Side-chain variants of a minibinder against a Mycolicibacterium SRPBCC family protein

The target, an SRPBCC family protein from Mycolicibacterium, has the sequence: MAHVEATALVDRNIDELWREIGPFHAVAEWHPMLARVEGSGDEIGALRAAETRDNQHQVERLIALNPEDHRYRYEIMSTDMPVDHYVGDFSARPEDGQHSTVIWSADFEVTAGDETEVASMVRRFLASGVENLARRYA

The starting design, an 88-residue minibinder, has the sequence: MTLEELKRLIREAGFPEKAEILVGQLKELEKLIKSGELTPEDKEFGLAVAYETIAVLAEIVDNGTPEQKRLAKAYMEYIVKFRRNFAN

Predicted structure:
């Protein structure tokens, strides 16, 4: 079982930030590597079906939602990545009244290829997202 | 992979009514794609049908036999790519 994490400091108040990035469907609006995301709803059980700009697919289901902790968790139902039992964890915490830290982590089993290389690929995907959020609010 | 095989998967996994409705709708959309007659309303409808099909496939991933789960995941990819026909 592998674990990866990416974080970024974002120049935004936690309540304002979470309103914008906390909805499960909102990933389509801020993640630079996603070409298309379709989904319905932001409640537990909701699906988001994504294509990356390099034509990879991913179908994800929301499995836990804790808005008071500014956190949700999701699982991959289907993916082009050589992973299984993938659980993503997306959250933010306040640093002060004008800054927040966004944390995006994943736990997964690597099913093919080099574990370190696959884990690095996953971390880069997460990092690309949270680093873009830092740029967006700079 | 074909829409007839998708229909058989969904039917055999315990969703015979959804198999007839959803796959029937996908087949009609496929005809409109081939004829070049796909309207914006048809595209919106196609996205909705694709989402509902993925939702049924997700239930099969949860509850199916190992072979049904494998096929359901493969058909999720198929449907994600099929819906490119409905993009603007």

The site lies mostly on the target's β-strands, where the nonpolar Leu47, Ala49, Val59 and Met77 sit among charged residues, including Arg36, Glu38, Glu51 and Arg61. Loops contribute Ser40 and Asp80. The binder meets this surface with helix 3, which carries Leu47, Tyr51, Ala58, Val61 and Asp62, and helix 4, which carries Lys73, Met76, Glu77, Val80, Arg83 and Arg84.

Every structure and binding effect described here is predicted by computation, not measured. Each candidate makes one swap in the running best, which is initially the starting design.

Against the target, the Asp62 to Gln variant is predicted to perform far worse than the running best. Asp62, on binder helix 3, forms a salt bridge with target Arg61. Glutamine can hydrogen-bond but has no charge, and the variant cannot be placed reliably on the target, which suggests that the charge pair helps anchor the helix. Asp62 stays.

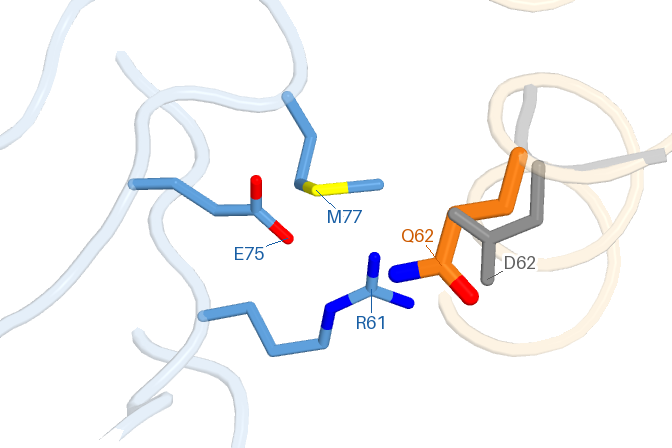
Asp62 to Gln, laid onto the earlier pose, with the old side chain in gray, the new one in orange and target Arg61, Glu75 and Met77 in blue. Only one of the repeated predictions is pictured each time, with dashes for its possible hydrogen bonds; only those that persist from model to model count as bonds in the text.

In comparison to the running best, the binder carrying Tyr51 to Met shows a large gain in predicted affinity. On helix 3, the tyrosine lies against target Gly39, Ser40 and Leu47 and hydrogen-bonds to the backbone of the latter two. Methionine instead rests on target Glu38, Gly39 and Ala49, while binder Val80 loses contact with target Glu51. A slimmer, flexible nonpolar chain may fit these strands well enough to outweigh the lost hydrogen bonds. This candidate becomes the running best.

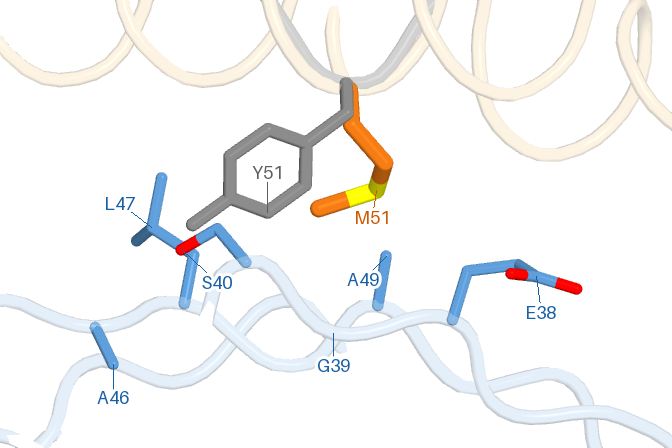
Tyr51 to Met, with target Glu38, Gly39, Ser40, Leu47 and Ala49.

Glu77 to Met in the binder, when compared with the running best, produces roughly equivalent predicted binding. Glu77, on helix 4, touches target His57 and sits near the like charge of target Asp80. Methionine removes that charge and extends the contact to target Gln58, Ser78 and Thr79, and binder Lys81 also reaches His57. These apparently favorable changes bring no clear benefit, and the swap is not kept.

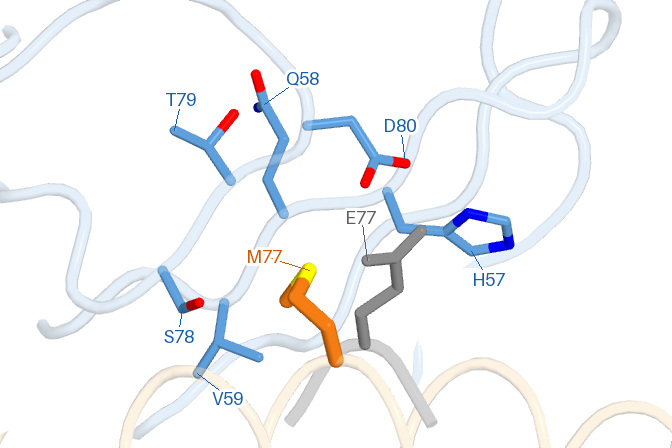
Glu77 to Met, with target His57, Gln58, Ser78, Thr79 and Asp80.

Against the target, the Leu47 to Arg variant is expected to perform far worse than the running best. This helix 3 leucine only grazes target Glu38, whereas arginine forms a salt bridge with it, as binder Arg83 now does too. However, the binder shifts, drawing its Met51 away from target Glu38 and Gly39 and its Ala58 away from target Leu47. The lost packing seems to cost more than the charge pairs return.

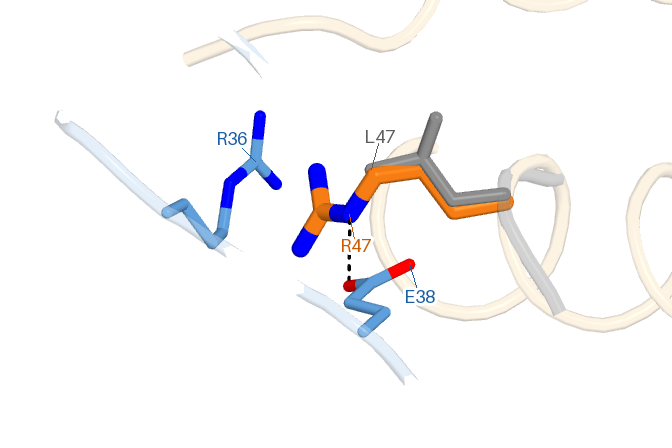
Leu47 to Arg near target Arg36 and Glu38, with the old binder laid onto the new pose.

Relative to the running best, the binder carrying Ala58 to Phe shows a large loss of computed affinity. The alanine's methyl group, on helix 3, sits against target Leu47. With phenylalanine, no trustworthy model of the complex emerges, possibly because the helix lies too close to the strands to admit a ring.

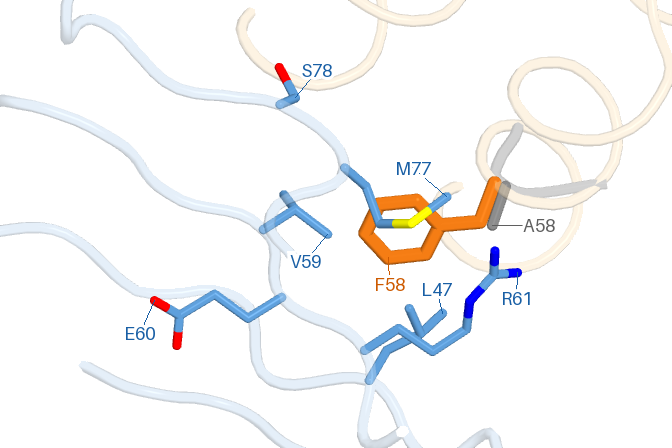
Ala58 to Phe, laid onto the earlier pose, with target Leu47, Val59, Arg61 and Met77.

Met51 to Ile in the binder produces much looser predicted binding than the running best. Isoleucine keeps the contact with target Gly39 and picks up Ser40, but gives up Glu38 and Ala49. Both side chains are nonpolar and similar in size, so the difference probably lies in methionine's longer, unbranched shape.

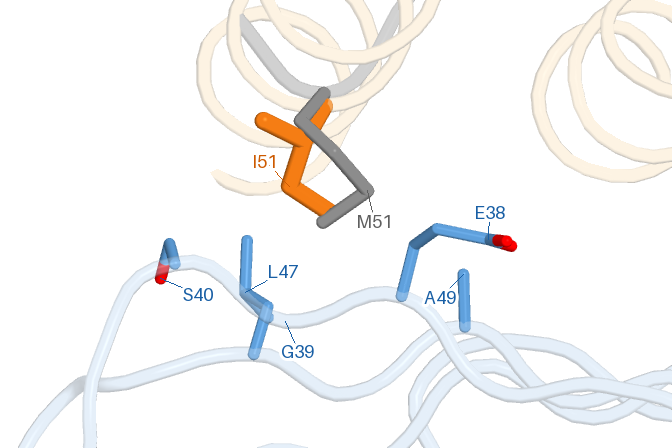
Met51 to Ile, with target Glu38, Gly39, Ser40 and Ala49.

Against the target, the Met76 to Leu variant is modelled to perform far worse than the running best. From helix 4, Met76 spans target Val59, Met77 and Ser78, while leucine reaches only Met77. The binder moves and makes some new contacts, but its Met51, Ala58 and Val61 part from target Gly39, Leu47 and Met77, respectively. Methionine's reach appears to help seat both helices.

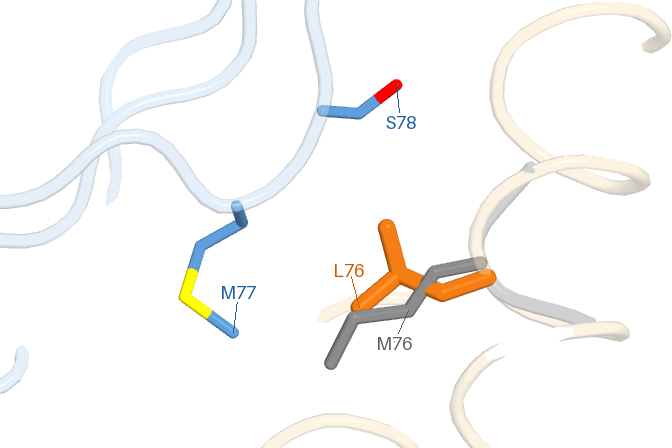
Met76 to Leu near target Met77 and Ser78, with the old binder laid onto the new pose.

In comparison to the running best, the binder carrying Met76 to Ser shows a steep loss of predicted affinity. Its position on the target becomes uncertain, so no new contacts can be described. A short, polar serine presumably cannot cover target Val59 and Met77 as methionine does.

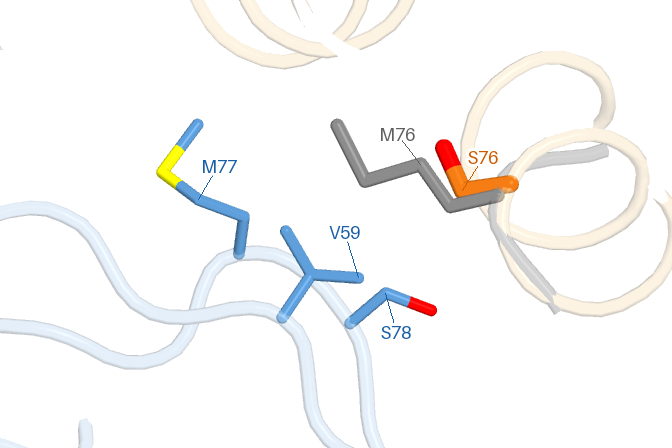
Met76 to Ser, laid onto the earlier pose, with target Val59, Met77 and Ser78.

Met51 to Asn, when compared with the running best, produces far looser computed binding. No dependable bound arrangement is found. Asparagine is probably too short to reproduce methionine's fit over target Glu38, Gly39 and Ala49, and its amide would be costly to bury without partners.

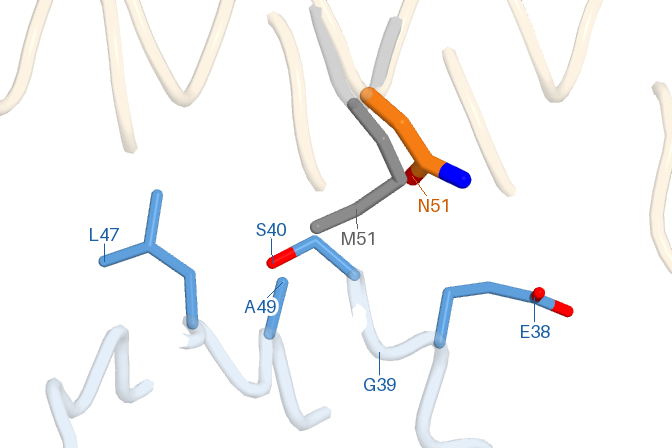
Met51 to Asn, laid onto the earlier pose, with target Glu38, Gly39 and Ala49.

Against the target, the Ala58 to Met variant is predicted to fare much worse than the running best. Where alanine fits against target Leu47, methionine leaves the complex poorly defined. A flexible chain thus fails as the rigid phenylalanine does, which points to a lack of room.

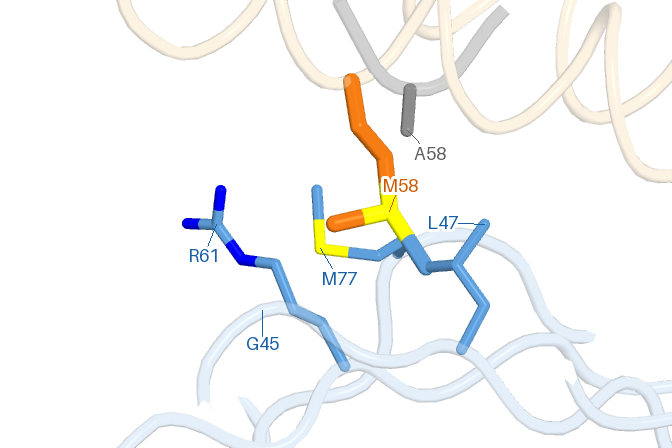
Ala58 to Met, with target Gly45, Leu47, Arg61 and Met77.

Compared with the running best, the binder carrying Val80 to Gln shows a large loss of expected affinity. Val80, on helix 4, rests against target His57. Glutamine keeps that contact, adds target Ala49 and hydrogen-bonds to the backbone of target Ala50. The contacts do not explain the loss, although taking a polar amide out of water may contribute.

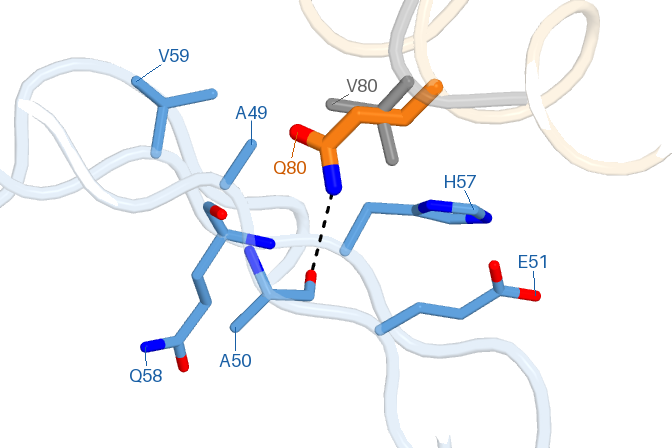
Val80 to Gln, with target Ala49, Ala50, Glu51 and His57.

Glu77 to Gln in the binder produces looser predicted binding than the running best. Glutamine removes the like charge near target Asp80, hydrogen-bonds to target Ser78 and the His57 backbone, and touches Thr79. These contacts offer no clear reason for the decline, but neutralizing this position is evidently not enough to improve the design.

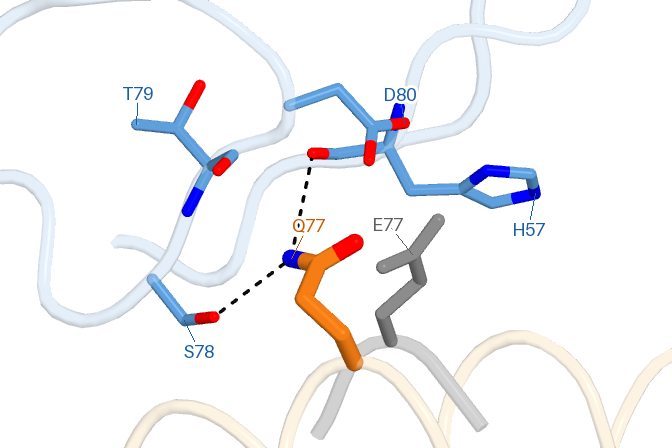
Glu77 to Gln, with target His57, Ser78, Thr79 and Asp80.

Against the target, the Glu77 to Asp variant is computed to perform far worse than the running best. Aspartate hydrogen-bonds to target Ser78 but no longer lies against His57, and its charge remains near Asp80. Binder Met51 and Arg83 also lose touch with target Ala49. The shorter acid seems to keep the repulsion while sacrificing packing.

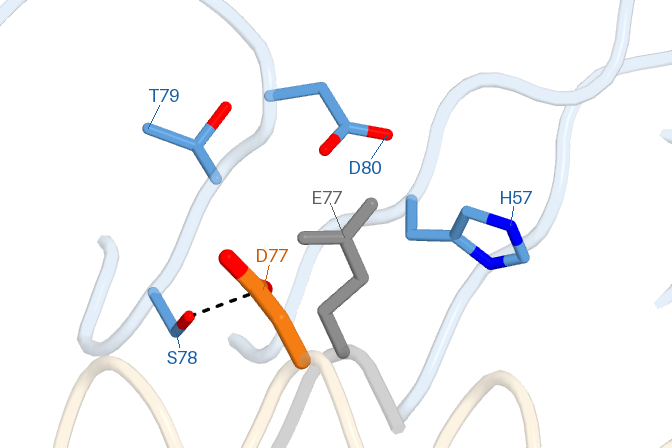
Glu77 to Asp, with target His57, Ser78, Thr79 and Asp80.

In comparison to the running best, the binder carrying Met51 to Arg shows a large drop in predicted affinity. Although arginine might in principle pair with target Glu38, the variant has no reliable placement. The patch around target Gly39 and Ala49, which methionine covers, may accommodate a bulky charged group poorly.

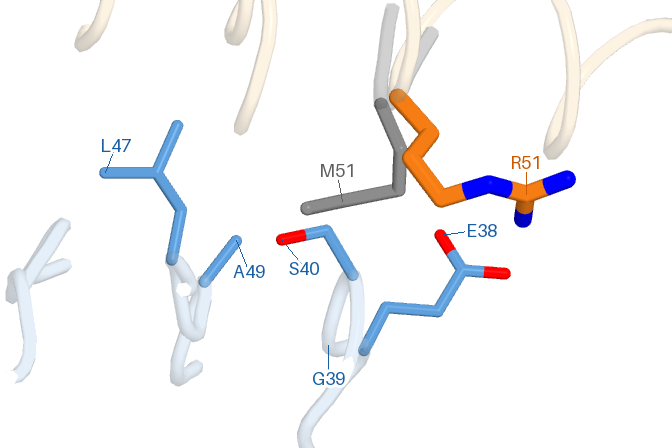
Met51 to Arg, laid onto the earlier pose, with target Glu38, Gly39 and Ala49.

Glu77 to Ile in the binder, when compared with the running best, produces tighter predicted binding. Isoleucine nestles against target His57, Ser78 and Thr79 and puts no charge near Asp80. Binder Lys81 and Arg84 now engage target His57 and binder Ala58 reaches target Met77, though binder Met51 leaves target Ala49. Since methionine at position 77 makes similar contacts without a gain, isoleucine's compact, branched shape may be what matters. The swap joins Met51 in the running best.

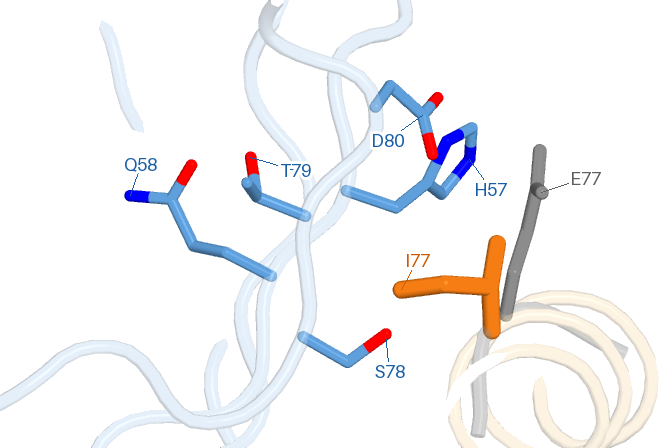
Glu77 to Ile, with target His57, Ser78, Thr79 and Asp80.

Against the target, the Ile77 to Asn variant is predicted to perform worse than the running best. Asparagine touches and hydrogen-bonds to target His57 but lets go of Ser78 and Thr79. The contacts just gained by binder Ala58, Lys81 and Arg84 disappear, while Met51 regains target Ala49. The polar bond seems a poor exchange for nonpolar packing, and Ile77 stays.

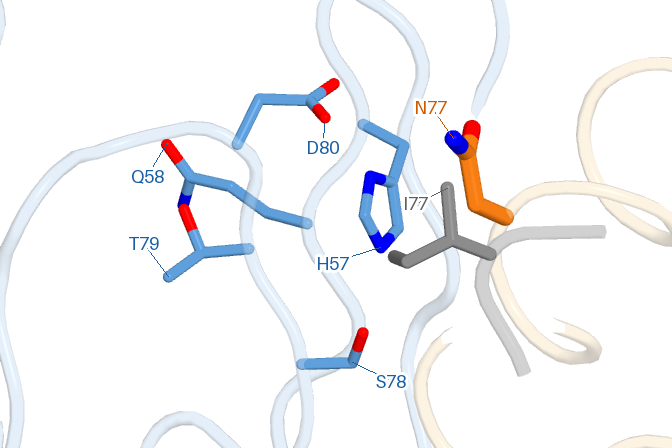
Ile77 to Asn, with target His57, Ser78 and Thr79.

Relative to the running best, the binder carrying Arg83 to Ser shows a gain in predicted affinity. Arg83, on helix 4, lies along target Glu38 and Ala49 and hydrogen-bonds to the Ala49 backbone. Serine hydrogen-bonds to target Arg36 instead, and that arginine also meets binder Arg84 and the backbone of binder Val80. Binder Ala58 loses its contact with target Met77. Removing a long, positive side chain plausibly lets Arg36 approach the helix. The swap is kept.

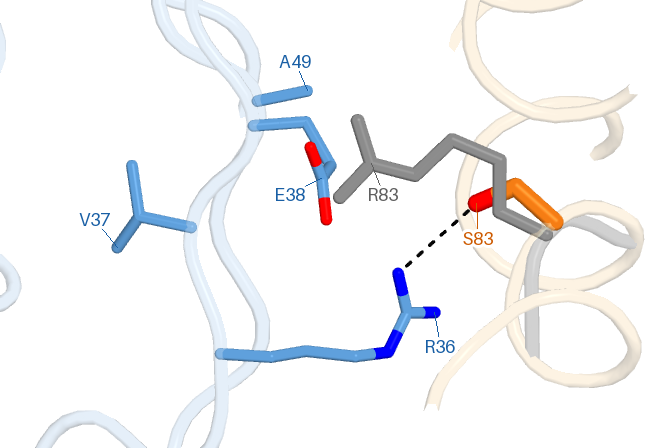
Arg83 to Ser, with target Arg36, Val37, Glu38 and Ala49.

The best design overall combines Tyr51 to Met, Glu77 to Ile and Arg83 to Ser. It is predicted to bind far better than the starting design, and its interface is modelled with confidence.

Its sequence is: MTLEELKRLIREAGFPEKAEILVGQLKELEKLIKSGELTPEDKEFGLAVAMETIAVLAEIVDNGTPEQKRLAKAYMIYIVKFSRNFAN

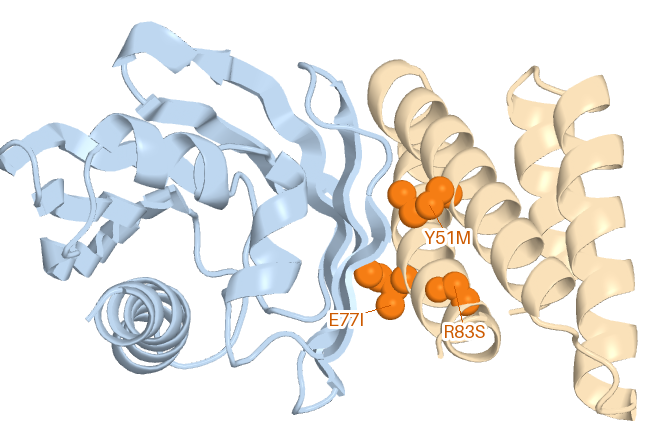
The whole final complex, with the target in pale blue, the binder in pale orange and the side chains that differ from the start as orange spheres.

On binder helix 3, the predictions favor a flexible, unbranched methionine at position 51 over target Glu38 and Gly39, a small alanine at 58 against target Leu47, and a negatively charged aspartate at 62 to pair with target Arg61. On helix 4, they favor methionine at 76 to span target Val59, Met77 and Ser78, and a branched, nonpolar isoleucine at 77 against target His57, Ser78 and Thr79. Valine is preferred to glutamine at 80, and a small, polar serine to arginine at 83, where target Arg36 offers a hydrogen bond.

The same predictions argue against bulk at binder position 58, shorter side chains at 76, acids or amides at 77, and arginine at 47. At 51, the aromatic, branched, polar and charged alternatives tried all fall well short of methionine. An added hydrogen bond or salt bridge is no assurance of a predicted gain on this target, particularly when it disturbs the packing of the helices against the strands.